User: The target is an acetyltransferase (GNAT) family protein from Actinomycetes: MHLEMTLIDSAAQSARWVQKPFGNTRGFNPNWWVGSAKSPAVWCSVTDAAMGEVARAQVKTRSLVGVAYPTRRVPVGGATEIHLLEVREDLRRGCRGIGRAVVAMLEEAFPGPLLALSLDATSDGFWRRLGWNEHDHEDAAGRRAEGARPPANLFESVRS

The starting binder is a nanobody: QVKLQESGGGLVQPGESLTLSCAVSVRNFIARRMGWYRQAPGKQREMVASITISGFRIYLDSVKGRFTVSRDNTKNTVKLQMNSLKPEDTAIYYCNAAINQGGERDQYWGQGTQVTVSS

Structure prediction before any mutation:
């Protein structure tokens, strides 16, 4: 497996307010890979010579995602957040390790630490298996006491 | 003391090629990442191509397929092969190395080499 990452220029856009850095491609969520010119991001495509495009990522370099997480202070100017990460649907099975490899590439490409917000138990498992630090939302204890679903977990890369 | 020295810039016509080279003077080091950034007048400095210690290559989309980054740890060099050059590639090109030294994540920059693509 020979992976290569391409950083897509944010100036390439399909409409005045809309950034659509990727074409319509089977195996990727059609609703995720559209952004706003008012919320700029670095768009990443990961390709393999044999398999073509295997993964996509959206990275925000001035994110405030950590503000509600008291065990993590957001630096002045914001943090680097992996906002979206998707492995092509047909490649998610079979223990190929593409998601792990892409995160390693992102850790090399961007100054650390990286943050990722995990929205469900499956993605919690992914970040935990990577050994990233887990941070609870400030409201999590209150929601547990009420029997409500806690807010999403924040994960932080351990290598700086 | 880390020093980066670039070479290979110049004036070329569209469609021509250049090879940039950067020598990194540090004893017993392996840079975590080495690569090339560029800055055109009135624009921000942008990553053009990088190669990580794991061997992963990272390219700006506008240069993918035309530029190739490589590193030689024996000679402590990083090279950028630039093919099919366009006027839009005109910029000062900077060598960059990210080095773990004393637990700090230090970046080092060369002084820059001018690349001019003019019809």
């Amino acid at each position: 497996m020979h992976l290569e990452m391409t950083l897509i220029d944010s100036a390439a856009q399909s409409a005045r307010w809309v950034q659509k850095p990727f074409g319509n491609t089977r195996g990727f969520n059609p609703n995720w890979w559209v952004g706003s010119a008012k919320s700029p991001a670095v768009w990443c495509s990961v390709t393999d010579a044999a398999m073509g495009e295997v993964a996509r990522a959206q990275v925000k370099t001035r994110s405030l995602v950590g503000v509600a997480y008291p065990t993590r202070r957001v630096p002045v100017g914001g943090a680097t957040e992996i906002h979206l990460l998707e492995v092509r649907e047909d490649l998610r099975r079979g223990c190929r390790g593409i998601g792990r490899a892409v995160v390693a590439m992102l850790e090399e490409a961007f100054p650390g630490p990286l943050l990722a917000l995990s929205l469900d138990a499956t993605s919690d498992g992914f970040w935990r298996r990577l050994g990233w630090n887990e941070h609870d939302h400030e409201d999590a204890a209150g929601r547990r006491a009420e029997g409500a679903r806690p807010p999403a977990n924040l994960f932080e890369s351990v290598r700086s | 003391q880390v020093k980066l020295q670039e070479s290979g810039g110049g004036l070329v016509q569209p469609g021509e090629s250049l090879t940039l080279s950067c020598a990194v003077s540090v004893r017993n080091f392996i840079a975590r990442r080495m690569g090339w950034y560029r800055q055109a007048p009135g624009k921000q400095r942008e990553m053009v191509a990088s190669i990580t210690i794991s061997g992963f290559r990272i390219y700006l989309d506008s240069v993918k397929g035309r530029f190739t980054v490589s590193r030689d740890n024996t000679k402590n060099t990083v090279k950028l092969q630039m093919n099919s050059l366009k006027p839009e590639d005109t910029a000062i090109y900077y060598c960059n190395a990210a080095i773990n030294q004393g637990g700090e994540r230090d970046q080092y920059w060369g002084q820059g080499t001018q690349v001019t693509v003019s019809s």

Where does it sit?

Expert: Against the target's N-terminal strand and the helix bearing Met105, Glu108 and Ala109. With each chain numbered sequentially, binder Arg57, Tyr59 and Asp61 form backbone hydrogen bonds along that strand, while binder Arg32 makes a salt bridge with Glu108. All structures and binding outcomes here come from computation, not experiment.

User: Binder Arg33, in CDR1, only grazes target Glu108. What does p.Arg33Tyr do?

Expert: The mutant is far inferior to the start by the score. It has no reliable pose, but positive charge near the acidic Glu108 may matter more than the light contact suggests.

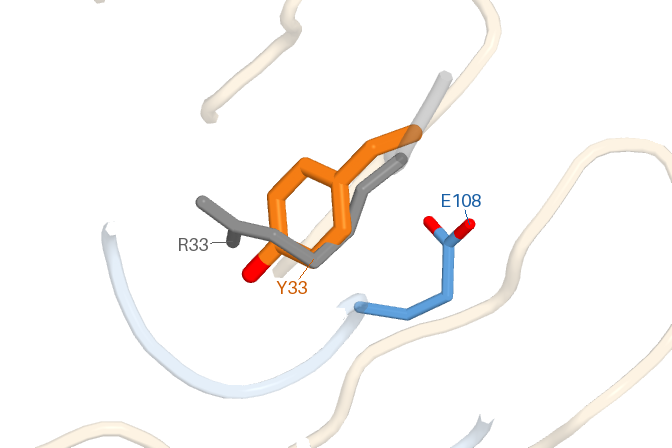
The p.Arg33Tyr mutation is overlaid on the earlier pose, with the old side chain gray, the new one orange and target Glu108 blue. The close-ups each come from a single predicted structure, whose polar contacts are dashed; the text counts only contacts that most of the models share.

User: What about p.Asn96Ser, at a CDR3 position with no stable target contact?

Expert: It is predicted to bind far more weakly than the start and cannot be placed with confidence. The contacts do not explain why.

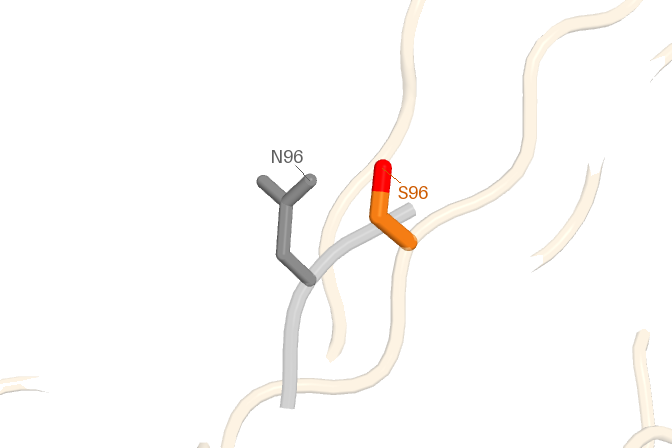
A close-up shows p.Asn96Ser.

User: Binder Ile58, in CDR2, rests against target Met5, Leu7 and Ala109. How does p.Ile58Gln fare?

Expert: By the score it is far inferior to the start, with no dependable pose. A polar amide probably suits this hydrophobic patch between strand and helix poorly.

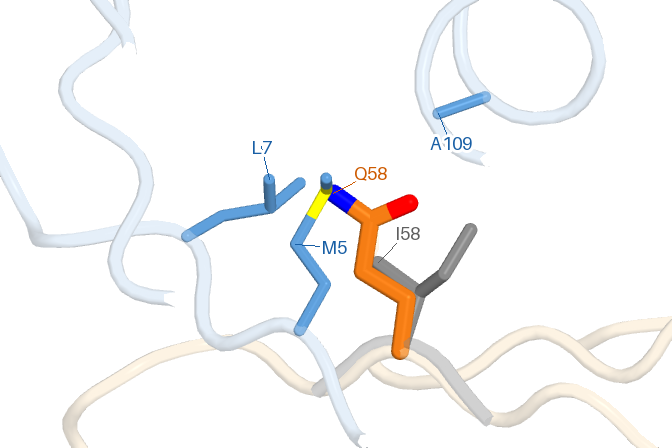
The p.Ile58Gln mutation is overlaid beside target Met5, Leu7 and Ala109.

User: Binder Asn100, in CDR3, has no lasting target contact. What happens with p.Asn100Asp?

Expert: Predicted binding is essentially unchanged, so the start remains the best design so far. Asp100 brushes target Arg159, and binder Phe56 gains contact with target Glu108, apparently to little effect.

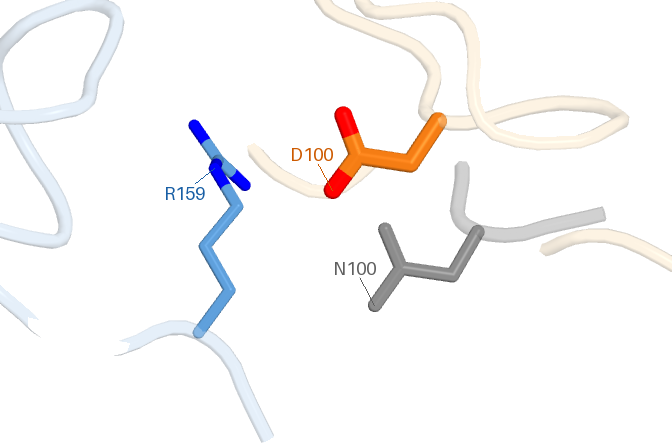
The p.Asn100Asp mutation appears with target Arg159.

User: In CDR2, binder Arg57 pairs its backbone with that of target Met5. What about p.Arg57Asp?

Expert: This mutant is predicted to bind much more weakly, and its placement is uncertain. Aspartate could make the same backbone bond, so the side chain is the likely problem, perhaps through repulsion from nearby target Glu4.

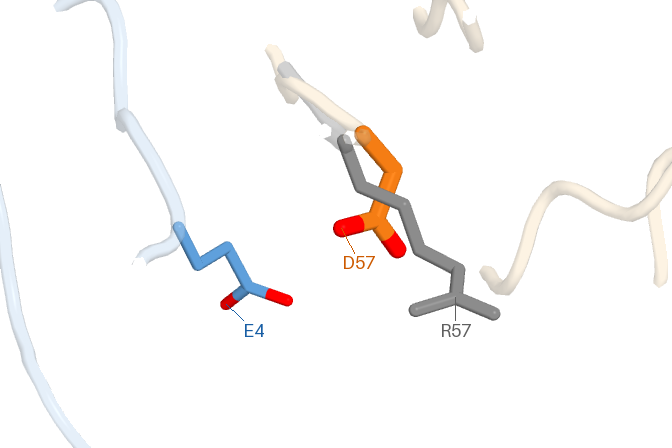
The p.Arg57Asp mutation is overlaid beside target Glu4.

User: And p.Asp106Gly, where the CDR3 aspartate has no consistent partner on the target?

Expert: It is superior by the score and becomes the best design so far. Gly106 has no partner either, though binder Phe56 gains packing against target Glu108. That contact also arises with p.Asn100Asp without benefit, so an indirect effect of loop flexibility or charge seems more plausible.

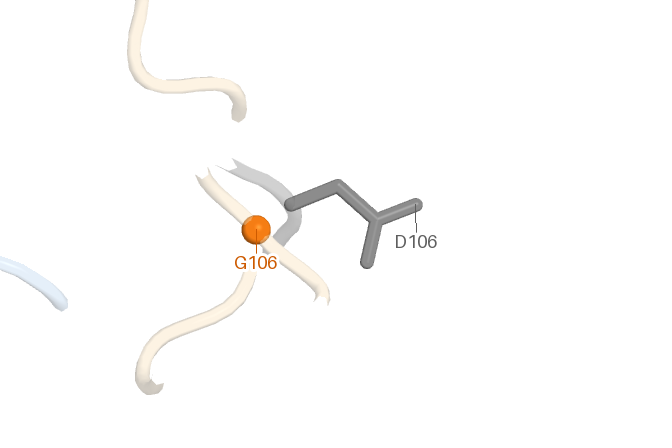
A close-up shows p.Asp106Gly, with the old binder laid onto the new pose.

User: On that background, what does p.Ile58Tyr do at the contact with target Met5, Leu7 and Ala109?

Expert: The prediction is far weaker binding than for the best design so far. No trustworthy pose emerges, and the aromatic ring may be too bulky for the space isoleucine fills.

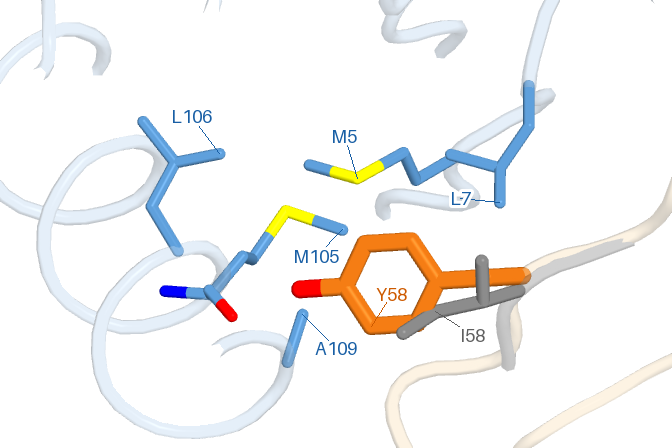
The p.Ile58Tyr mutation is overlaid among target Met5, Leu7, Met105, Leu106 and Ala109.

User: Binder Thr52, in CDR2, now both touches and hydrogen-bonds to target Glu108. How about p.Thr52Asp?

Expert: The mutant is far inferior by the score and lacks a convincing pose. Placing a carboxylate beside Glu108 probably replaces a hydrogen bond with repulsion.

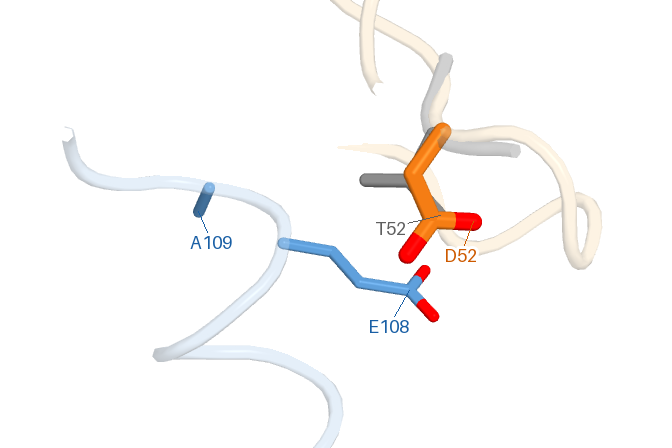
The p.Thr52Asp mutation is overlaid beside target Glu108 and Ala109.

User: In the best design so far, binder Asn100 lightly touches target Arg159 and Ser160. What does p.Asn100Thr do?

Expert: It is predicted to bind more weakly and is not kept. Thr100 makes no persistent target contact. Its branching near the backbone may reshape the loop, whereas the aspartate tolerated earlier keeps asparagine's shape.

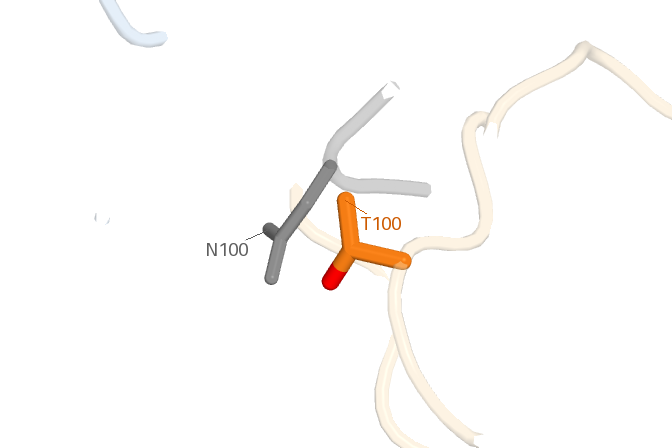
A close-up shows p.Asn100Thr, with the old binder laid onto the new pose.

User: What about p.Ile58Thr, replacing the isoleucine that lies on target Met5, Leu7 and Ala109?

Expert: By the score it is far inferior, and no pose is reliable. Threonine keeps the branching but is smaller and more polar, so it probably covers the hydrophobic patch poorly.

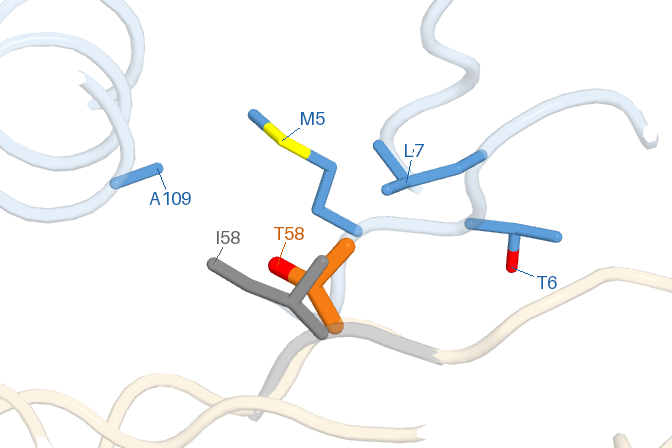
The p.Ile58Thr mutation is overlaid beside target Met5, Thr6, Leu7 and Ala109.

User: And p.Thr52Leu, replacing the threonine that touches and hydrogen-bonds to target Glu108?

Expert: This mutant is predicted to bind more tightly, so the mutation joins p.Asp106Gly in the best design so far. Leu52 gives up the hydrogen bond but lies against both target Met105 and Glu108, and the pose shifts. Binder Arg32 and Arg33 gain salt bridges with Glu108, with Arg33 also packing against it. Meanwhile, Arg33 loses its packing and hydrogen bond to target Ala109, and binder Met47 leaves target Leu7.

Leucine probably suits the methionine and the nonpolar stem of the glutamate, leaving the charged tip to the arginines.

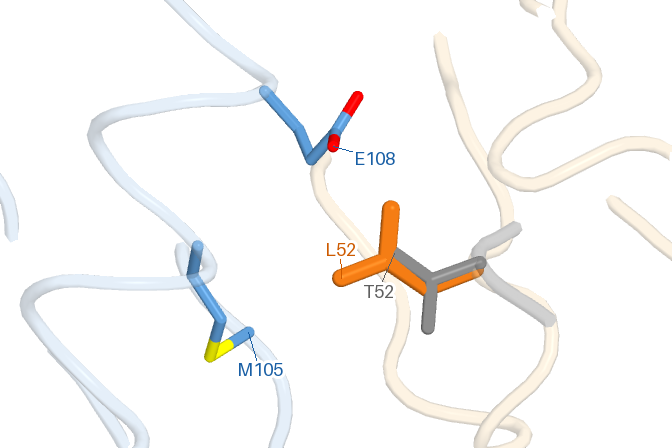
The p.Thr52Leu mutation appears with target Met105 and Glu108, with the old binder laid onto the new pose.

User: Binder Gln101, in CDR3, makes no stable target contact. How does p.Gln101Ile fare?

Expert: It is about level by the score and is not carried forward. Ile101 does not engage the target either, so its hydrophobic surface presumably has nothing to cover.

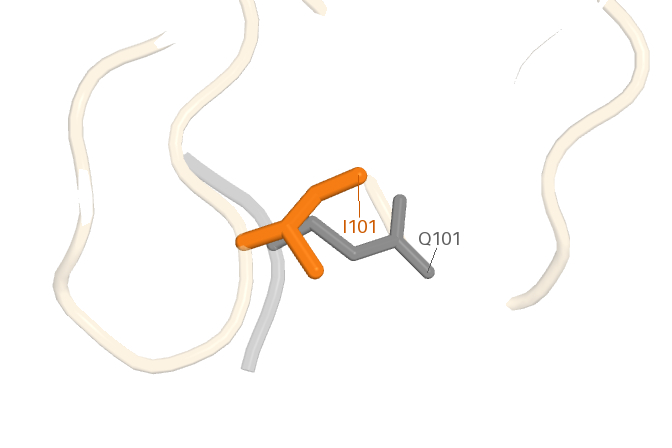
A close-up shows p.Gln101Ile.

User: Binder Ala98, also in CDR3, likewise lacks a regular partner. What about p.Ala98Glu?

Expert: Binding is predicted to be far weaker. Glu98 forms a salt bridge with target Arg159 but also sits near the like-charged target Glu108. The repulsion, or the added bulk, may outweigh the new pairing.

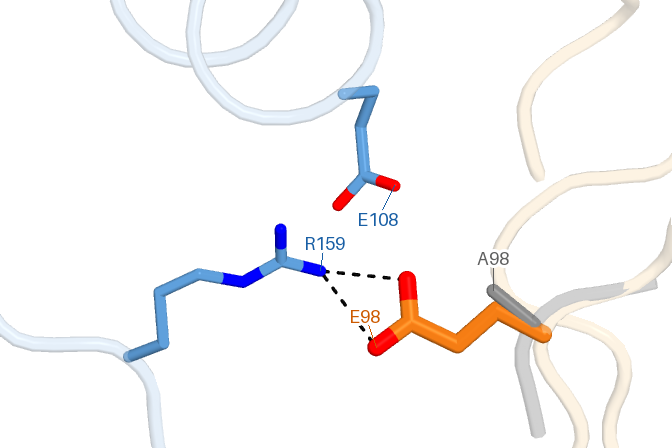
The p.Ala98Glu mutation appears with target Glu108 and Arg159.

User: Binder Ile58 now contacts target Met105 as well as Met5, Leu7 and Ala109. What does p.Ile58Asn do?

Expert: It is far inferior by the score, with no well-defined pose. Like glutamine and threonine, asparagine likely brings polarity where the target offers mostly nonpolar side chains.

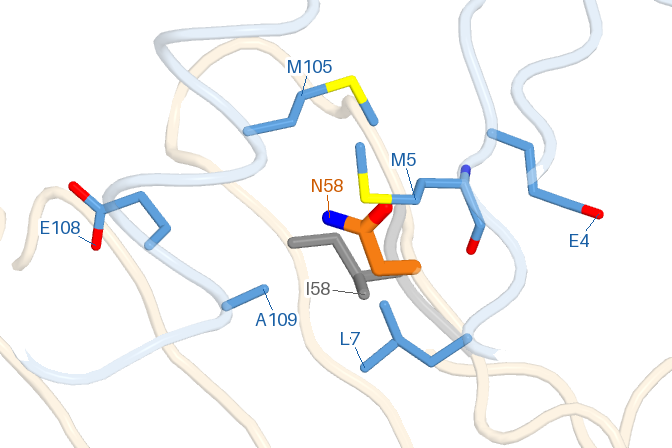
The p.Ile58Asn mutation is overlaid among target Glu4, Met5, Leu7, Met105, Glu108 and Ala109.

User: Binder Ser54, in CDR2, has no sustained target contact. What happens with p.Ser54Asn?

Expert: The mutant is superior by the score and becomes the best design so far. Asn54 has no sustained contact either, so direct interactions leave the gain unexplained.

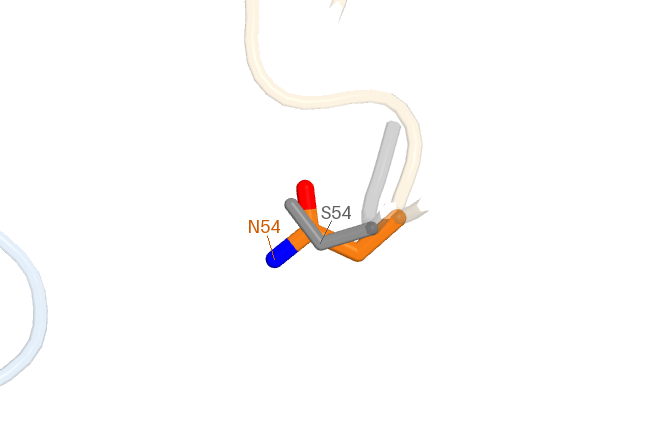
A close-up shows p.Ser54Asn.

User: Which design is best overall?

Expert: The one carrying p.Thr52Leu/p.Ser54Asn/p.Asp106Gly, which has a confidently modelled interface and is predicted to bind far more tightly than the start: QVKLQESGGGLVQPGESLTLSCAVSVRNFIARRMGWYRQAPGKQREMVASILINGFRIYLDSVKGRFTVSRDNTKNTVKLQMNSLKPEDTAIYYCNAAINQGGERGQYWGQGTQVTVSS

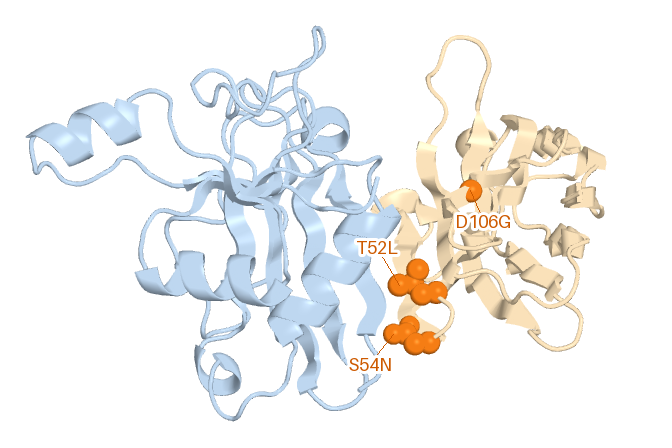
The whole final complex shows the target in pale blue and the binder in pale orange, with side chains that differ from the start as orange spheres.

User: What does this target want from a binder?

Expert: The predictions favor backbone pairing along its N-terminal strand, where binder Arg57, Tyr59 and Asp61 together hydrogen-bond to target Leu3, Met5 and Leu7. Binder Lys64 adds a salt bridge to target Glu4 and a hydrogen bond to Thr6.

Beside that, they favor hydrophobic side chains: binder Ile58 between strand and helix, with Leu52 and Phe56 against target Met105. Target Glu108 is best matched by positive charge, supplied by binder Arg32 and Arg33, while binder Arg105 reaches the target's C-terminal Arg159 and Ser160. Binder Asn54, Asn96 and Gly106 are also favored, though contacts do not show why.

The predictions argue against polar or bulky aromatic replacements at binder position 58, acidic residues at 52, 57 or 98, tyrosine at 33, serine at 96 and threonine at 100.